# Designing a nanobody against a Sphingomonas anti-sigma regulatory factor

The target is an anti-sigma regulatory factor from Sphingomonas, or possibly one domain of it: MAGCDNLAICVPAGPDAAAKALAATRQFLLLAGCKDETGAHLAIIVEEIICNIVDHGRPPTDDPIELTFARTARGLRLGVIDGGAFFDPRSADMAGELPPERGGGAGIALIRAWAEILSYERRGARNHLLIELPE

The starting binder is a nanobody, numbered sequentially along its chain: QVQLVESGGGLVQPGGSLRLSCAASGFTFSDYIMNWYRQVPGQGLEWVTSILDEDLMLYADSVKGRFTVSRDNPKSTVSLQMNSLKPEDTGVYYCMARDEEDPEIKHWGQGTQVTVSS

This is the structural model for those sequences.
């Protein structure tokens, strides 16, 4: 009936960040009317990215993680802005030799399998990641 | 018996404010995502806002910055503070509770009328 094709939120960069980000993702998928495997893949990727930021990136507590969700003609789009340590997901392609490490590197493998990284940039103290999942 | 009862609607001039309230009973309130929808004259039902917990709120672009949703779990209430109201905000506002674990389980209120007009 009523829906939403885009959504933006901030979640505190703390121990609950992944759970909150996942809850927001699930609500976006409901509002956008996404019922297929792409939506399930988005939820998993969001959880992995946020867990990596919180567990390994040491983000500042006063710099919340920003997420943007959009449904486009091509599929689903995810933006993530965080103040943690820089880690380009595409740099794992350069290593090539090992699967992603437990907890940390699994997100890169999932991104490669299900999505395209449109951009990843450090701008000042913040990382800007943009991903697209084709439907 | 599940019940959602909205209140606080009325007639207001453009630029004014209203505060809607929704009182819930008959289910474990803290287990539900609370939502506001509105029925705009001549159009379908439109999502306005959701509150997933006290610190996680989602807003439609058309209301972001003007509306604030909040919930009080001990009192089983959800509120919608509407500021800087515009004529296009006119409609019947419905409270809806959706079970967090089973999204097929949802409950609707009866609605409250908001009219923004000179």
């Amino acid at each position: 009936m009523a829906g939403c094709d885009n959504l933006a939120i901030c979640v505190p960069a703390g121990p609950d960040a992944a759970a909150k980000a996942l809850a927001a993702t699930r609500q976006f998928l409901l509002l956008a009317g996404c019922k297929d495997e792409t939506g399930a893949h988005l939820a998993i990727i969001v959880e992995e990215i946020i867990c990596n930021i919180v567990d390994h990136g040491r983000p500042p507590t006063d710099d919340p993680i920003e997420l943007t969700f959009a449904r486009t003609a091509r599929g689903l789009r995810l933006g993530v802005i965080d103040g943690g340590a820089f880690f380009d997901p595409r740099s794992a392609d350069m290593a090539g030799e090992l699967p992603p490490e437990r907890g940390g590197g699994a997100g890169i493998a999932l991104i490669r399998a299900w999505a395209e990284i449109l951009s990843y940039e450090r701008r000042g103290a913040r990382n800007h990641l943009l991903i697209e999942l084709p439907e | 018996q599940v019940q959602l009862v909205e209140s606080g609607g009325g007639l207001v001039q453009p630029g004014g404010s209203l505060r809607l309230s929704c009182a819930a009973s008959g289910f474990t309130f803290s287990d539900y995502i609370m939502n506001w929808y509105r029925q705009v004259p001549g159009q379908g039902l439109e999502w306005v806002t959701s509150i997933l917990d006290e610190d996680l709120m989602l807003y439609a672009d058309s209301v972001k910055g003007r509306f604030t949703v909040s919930r009080d779990n001990p009192k089983s209430t959800v509120s919608l503070q509407m500021n800087s109201l515009k004529p296009e905000d006119t409609g019947v506002y419905y409270c809806m509770a959706r079970d967090e674990e089973d999204p097929e389980i949802k409950h609707w209120g009866q609605g409250t009328q908001v009219t923004v007009s000179s």

All structures and binding outcomes described here are computed predictions, not measurements.

## The CDR2 and CDR3 loops

The starting design is the first running best. The first mutant changes its Glu54 to Ile, at a CDR2 position with no lasting contact with the target. This mutant is predicted to bind far more loosely. It has no reliable bound structure, and the original contacts do not explain the loss.

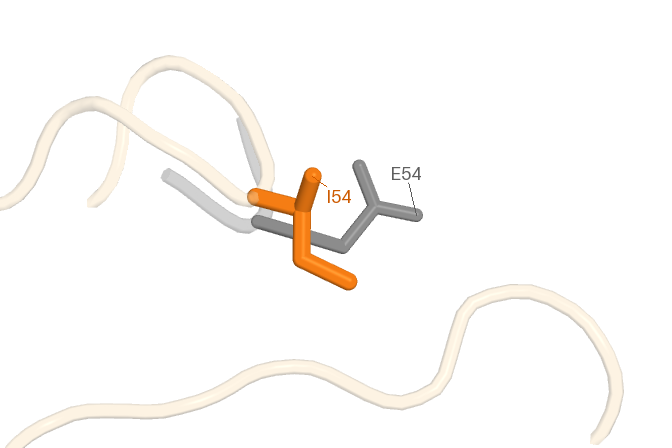
Glu54 to Ile on the earlier pose, with the old side chain gray and the new one orange; target residues, blue in other close-ups, are too distant to draw. In every panel, a dashed line is a polar contact in that particular model; the text counts only contacts that most of the models share.

The next mutant combines Ser50 to His, Leu52 to Ala and Asp53 to Asn, all in CDR2. Ser50 hydrogen-bonds to target Gln27, Leu52 rests against target Ala23 and Gln27, and Asp53 forms a salt bridge with target Lys20. Together these changes strongly disfavor predicted binding, and no convincing complex emerges. Crowding at position 50, lost packing at 52 or lost charge at 53 could each contribute.

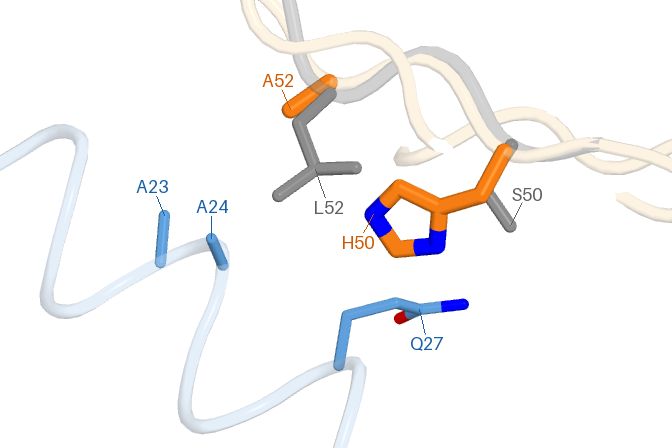
Leu52 to Ala and Ser50 to His on the earlier pose, beside target Ala23, Ala24 and Gln27.

In CDR3, Asp99 to Leu replaces a residue with no persistent target contact. The computed verdict is a loss. The leucine finds no partner on the target either, and the binder's framework Tyr37 loses its contact with target Ala2. The effect may therefore be indirect, perhaps through the shape of the loop.

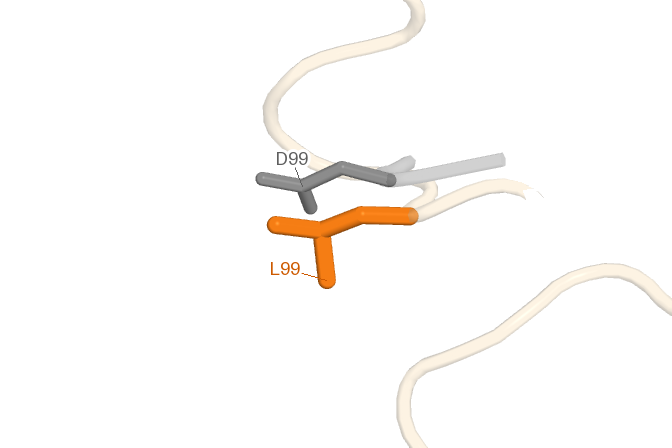
Asp99 to Leu, with no target residue near enough to draw.

Leu52 to Phe puts an aromatic ring where the binder meets Ala23 and Gln27 of the target helix. Predicted binding deteriorates sharply after this change, and the binder cannot be placed with confidence. Both side chains are hydrophobic, so size or shape is the likely difficulty.

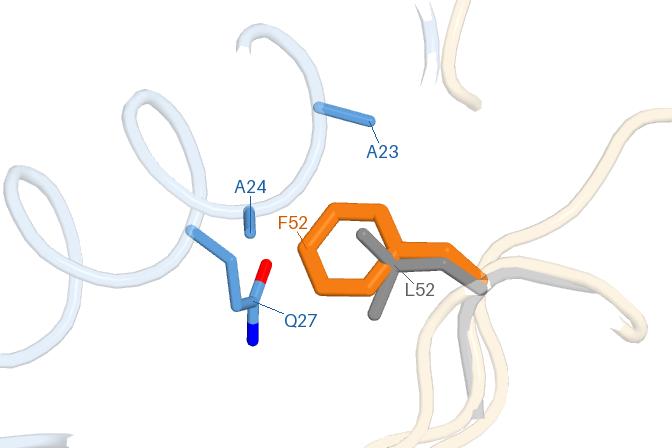
Leu52 to Phe on the earlier pose, facing target Ala23, Ala24 and Gln27.

## Contacts along the target's strand and helix

One mutant spans all three loops, with Ile33 to Gln, Leu58 to Glu and Pro103 to His. Ile33 in CDR1 grazes target Gln27, Leu58 in CDR2 lies against target Leu7, Ile9 and Gln27, and Pro103 in CDR3 touches target Leu30. Relative to the running best, it is expected to bind far worse, with no dependable pose. A charge beside the strand's hydrophobic side chains is a plausible cost, though the other changes may matter too.

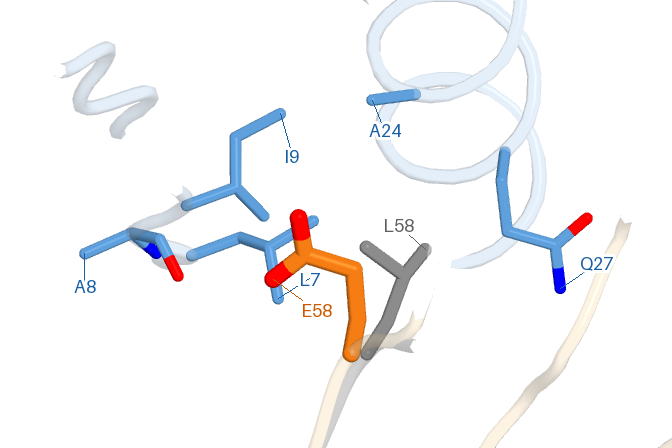
Leu58 to Glu on the earlier pose, near target Leu7, Ile9 and Gln27.

Another combines Ile33 to Pro, Leu56 to Arg and Tyr59 to Leu. In CDR2, Leu56 leans on target Lys20 and Tyr59 brushes target Leu7, while Ile33 has its light contact with target Gln27. The combination renders the binder much less potent in predicted binding, and its placement is uncertain. Arginine may repel the lysine, or proline may distort CDR1.

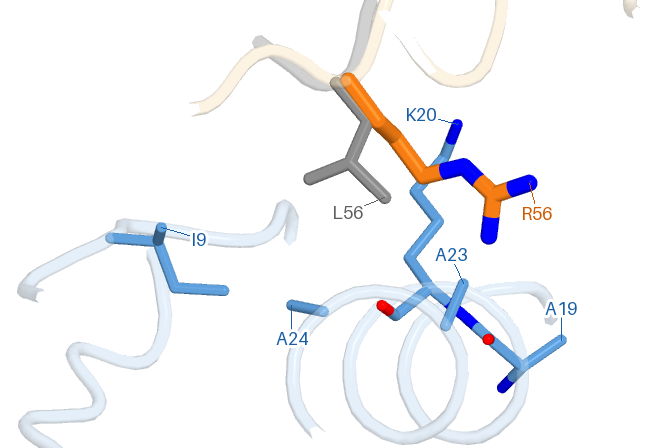
Leu56 to Arg on the earlier pose, near target Ile9, Lys20 and Ala23.

Leu56 to Trp, made alone, enlarges the side chain that meets target Lys20. This mutant is modelled as binding far more loosely, without a well-defined complex. The bulky indole probably does not fit so close to the helix.

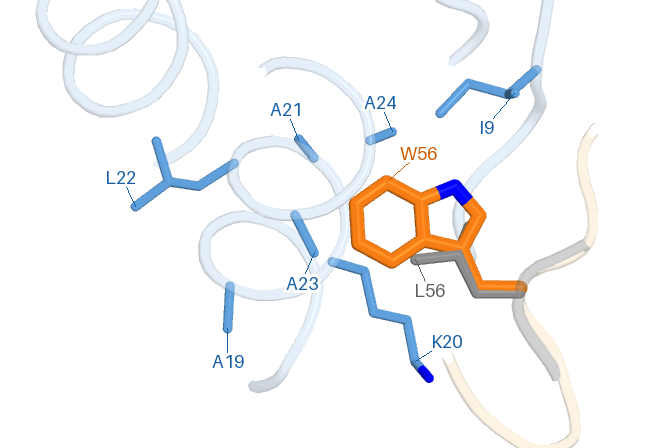
Leu56 to Trp on the earlier pose, beside target Ile9 and the stretch from Ala19 to Ala24.

Asp53 to Ile replaces the binder's salt-bridge partner for target Lys20 with a branched hydrocarbon. The change strongly disfavors binding in the prediction, which yields no trustworthy pose. Isoleucine cannot pair with lysine, but that does not show the bridge to be essential, since aspartate may also support the turn of CDR2.

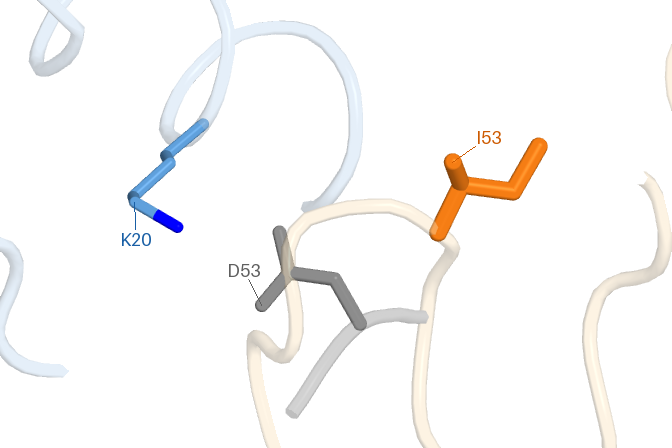
Asp53 to Ile on the earlier pose, next to target Lys20.

Ser50 to Thr, Leu56 to Glu and Leu58 to Arg come together next. The serine hydrogen-bonds to target Gln27, while the two leucines cover target Lys20, Leu7, Ile9 and Gln27. The predicted verdict is a large loss, with no settled binding mode. Placing charges on a largely nonpolar contact surface is a likely cause, although the threonine's part cannot be separated.

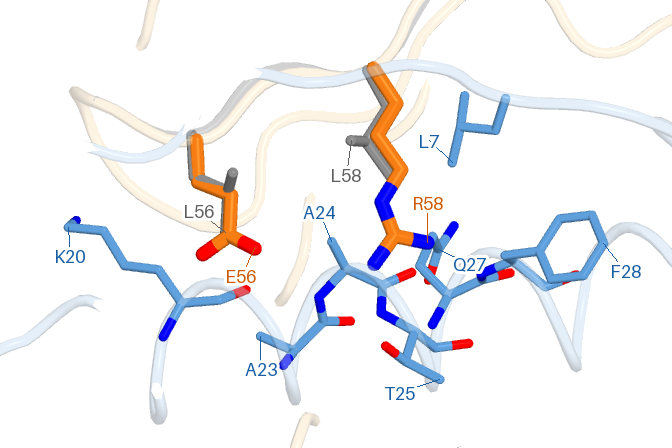
Leu58 to Arg and Leu56 to Glu on the earlier pose, near target Leu7, Lys20, Ala24 and Gln27.

The following mutant carries Ile33 to Val, Asp53 to Glu and Leu58 to His. The old residues supply, respectively, a glancing contact with target Gln27, the bridge to target Lys20, and packing against target Leu7, Ile9 and Gln27. Computed binding deteriorates greatly, and no new contacts can be assigned. The first two changes are conservative, which casts suspicion on the polar histidine without proving it responsible.

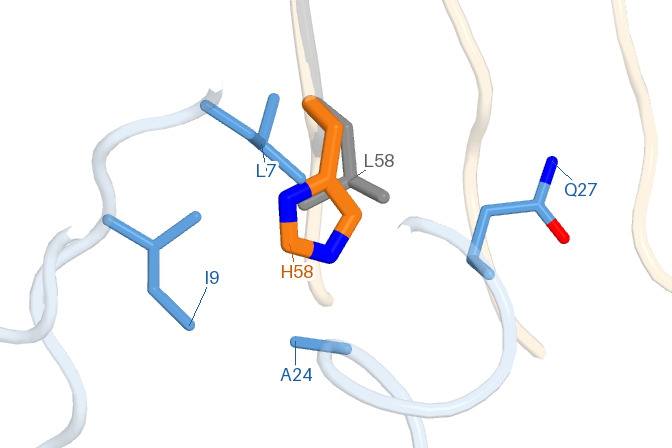
Leu58 to His on the earlier pose, among target Leu7, Ile9, Ala24 and Gln27.

Leu58 to Tyr alters only the residue lying between the target's strand (Leu7, Ile9) and helix (Gln27). Relative to the running best, this mutant is predicted to bind far worse and has no reliable pose. A space that suits leucine may be too small for a long, rigid phenol.

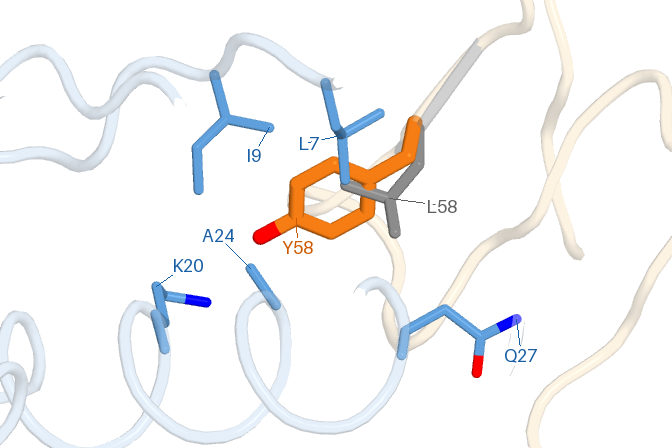
Leu58 to Tyr on the earlier pose, among target Leu7, Ile9, Lys20 and Gln27.

Leu52 to Tyr returns to the contact with target Ala23 and Gln27. It renders the binder much less potent in modelled binding, again without a credible complex. Taken with the phenylalanine mutant, this suggests that position 52 has little room for a ring. The starting design remains the running best.

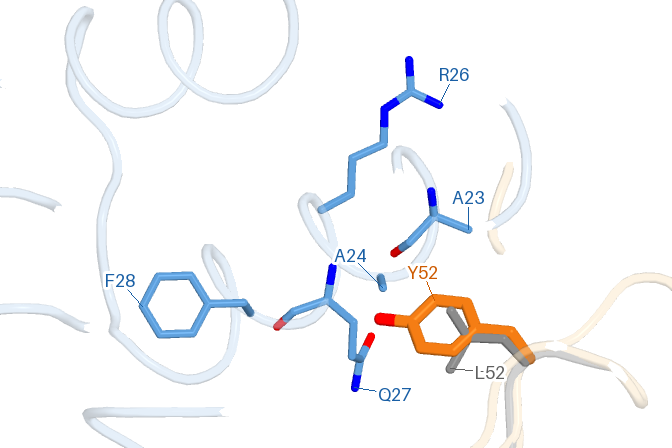
Leu52 to Tyr on the earlier pose, against target Ala23, Arg26 and Gln27.

## CDR3 and the helix-facing side of CDR2

The next mutant joins Leu56 to Val with two CDR3 changes, Arg98 to Gln and Lys106 to Thr. Leu56 contacts target Lys20, Arg98 only skims target Leu30, and Lys106 has no consistent partner on the target. This mutant is predicted to bind far more tightly and becomes the running best, with all three changes carried forward.

Val56 keeps the contact with target Lys20, Gln98 adds a hydrogen bond to target Gln27, and Thr106 still makes no lasting contact. Elsewhere, binder Ile33 settles against target Gln27, Leu52 reaches target Ala24 and Asp55 meets target Pro12, while Tyr37 leaves target Ala2. The new hydrogen bond may help, and the smaller valine may let CDR2 sit closer, but no single change can be credited.

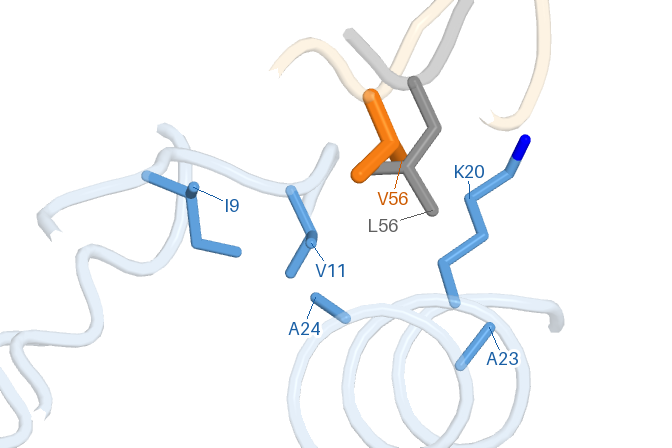
Leu56 to Val, with target Ile9, Val11, Lys20, Ala23 and Ala24.

On this background come Ser50 to Trp, Leu52 to Asn and Val56 to Trp. Ser50 hydrogen-bonds to target Gln27, Leu52 covers target Ala23, Ala24 and Gln27, and Val56 touches target Lys20. These changes heavily disfavor predicted binding and leave the pose unresolved. Two tryptophans probably overfill the interface, while asparagine gives up nonpolar surface. None is kept.

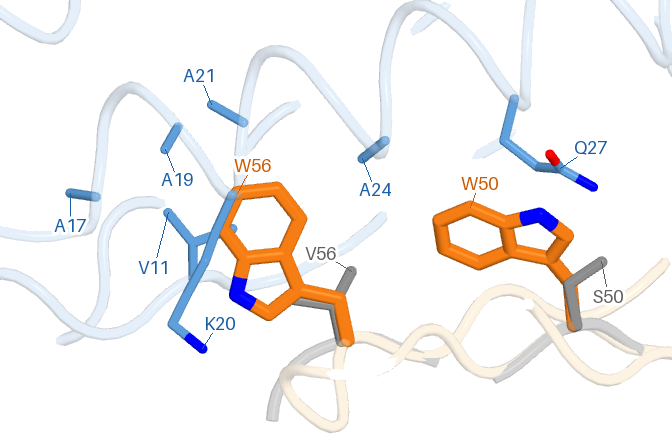
Val56 to Trp and Ser50 to Trp on the earlier pose, near target Val11, Lys20, Ala24 and Gln27.

## The rim and centre of the interface

Glu54 to Ile now recurs, in the binder carrying Val56, Gln98 and Thr106. The glutamate still has no stable target contact. The computed verdict is a gain, and Ile54 joins the running best.

The isoleucine lies against target Ala19 and Lys20, presumably using the alanine's methyl group and the lysine's hydrocarbon stem. The gain comes although binder Asp53 loses its salt bridge to target Lys20, Ile33 its packing against target Gln27, and Leu52 its contact with target Ala24. The same change is a large predicted loss in the starting design, so the intervening changes may position the loop to use it.

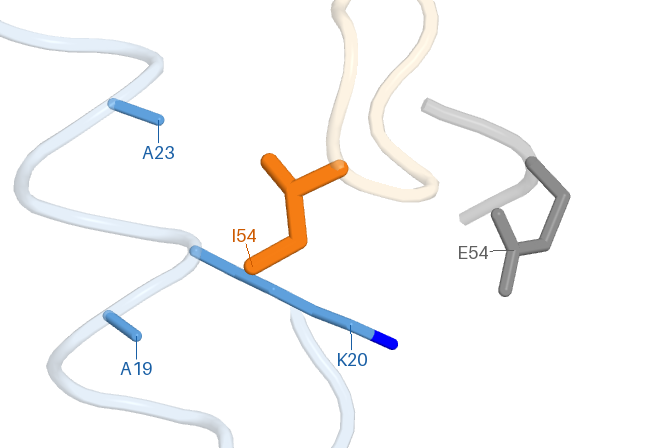
Glu54 to Ile, with the old binder laid onto the new pose beside target Ala19, Lys20 and Ala23.

Another mutant combines Leu52 to Thr, Leu58 to Glu and Glu104 to Asp. Leu52 contacts target Ala23 and Gln27, Leu58 contacts target Leu7, Ile9 and Gln27, and Glu104 in CDR3 now forms a salt bridge with target Lys35. Predicted binding deteriorates severely, with no dependable structure, and the running best stands. Glutamate at 58 is again a suspect, though the shorter side chains at 52 and 104 may also fall short of their partners.

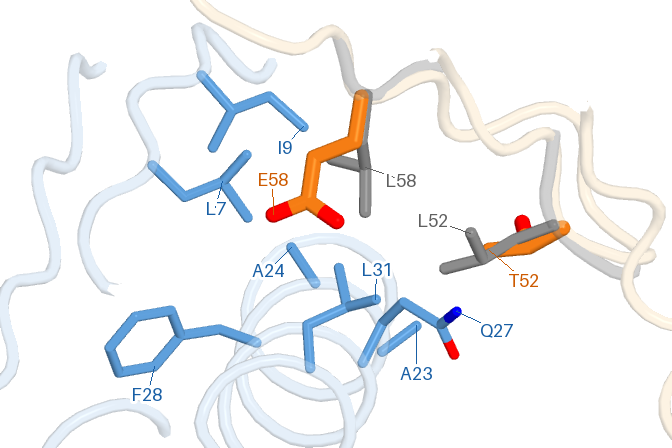
Leu58 to Glu and Leu52 to Thr on the earlier pose, near target Leu7, Ile9, Ala23 and Gln27.

Ile54 to Leu moves the branch point of the side chain touching target Ala19 and Lys20. Relative to the running best, this mutant is expected to bind about the same, so Ile54 stays. Leucine keeps both contacts, and binder Leu58 gains one with target Ala24. This site seems to accept either aliphatic shape.

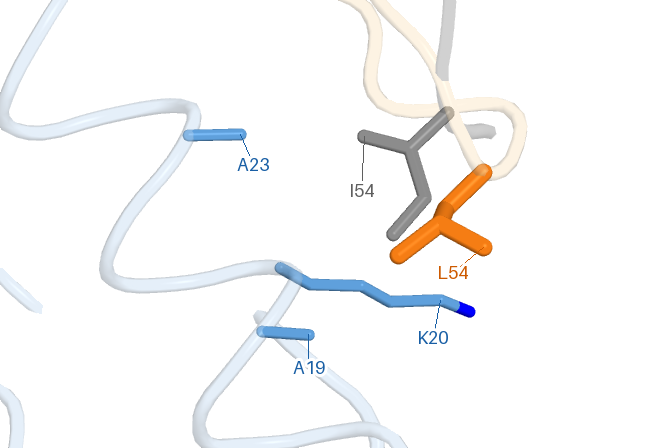
Ile54 to Leu, beside target Ala19, Lys20 and Ala23.

## The interface as a whole

The best design overall carries Glu54 to Ile, Leu56 to Val, Arg98 to Gln and Lys106 to Thr. It is predicted to bind far better than the start, with a confidently modelled interface.

Its sequence is: QVQLVESGGGLVQPGGSLRLSCAASGFTFSDYIMNWYRQVPGQGLEWVTSILDIDVMLYADSVKGRFTVSRDNPKSTVSLQMNSLKPEDTGVYYCMAQDEEDPEITHWGQGTQVTVSS

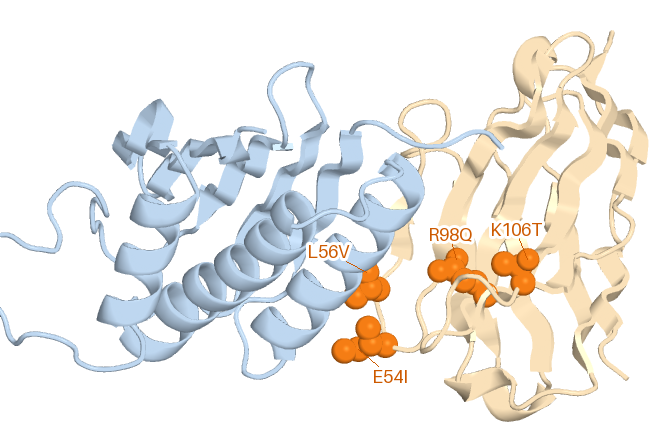
The final complex, with the target pale blue, the binder pale orange and the side chains that differ from the start as orange spheres.

The predictions favor a binder that surrounds target Gln27 with neutral hydrogen-bonding side chains, here Asn35, Ser50 and Gln98. Around them, they favor aliphatic residues of modest size in CDR2: Leu52 against target Ala23 and Gln27, Val56 against target Lys20, and Leu58 between the target's strand and helix. With Val56, Gln98 and Thr106 present, either isoleucine or leucine at 54 extends this surface to target Ala19.

The framework and CDR3 complete the modelled interface, though no mutant tests these contacts singly. Hydrophobic Trp47 covers target Cys4, Leu7 and Leu31, and Pro103 meets target Leu30. Leu45 touches target Met1 and makes a backbone hydrogen bond with target Ala2. Lys64 hydrogen-bonds to the backbone of target Ala8, and acidic Glu104 pairs with target Lys35.

The predictions argue against aromatic rings at binder positions 52, 56 and 58 and, on the weaker evidence of combined changes, against charges at 56 and 58. They also favor keeping Asp53 and Asp99 over the hydrophobic replacements tried, even though neither is among the final interface contacts.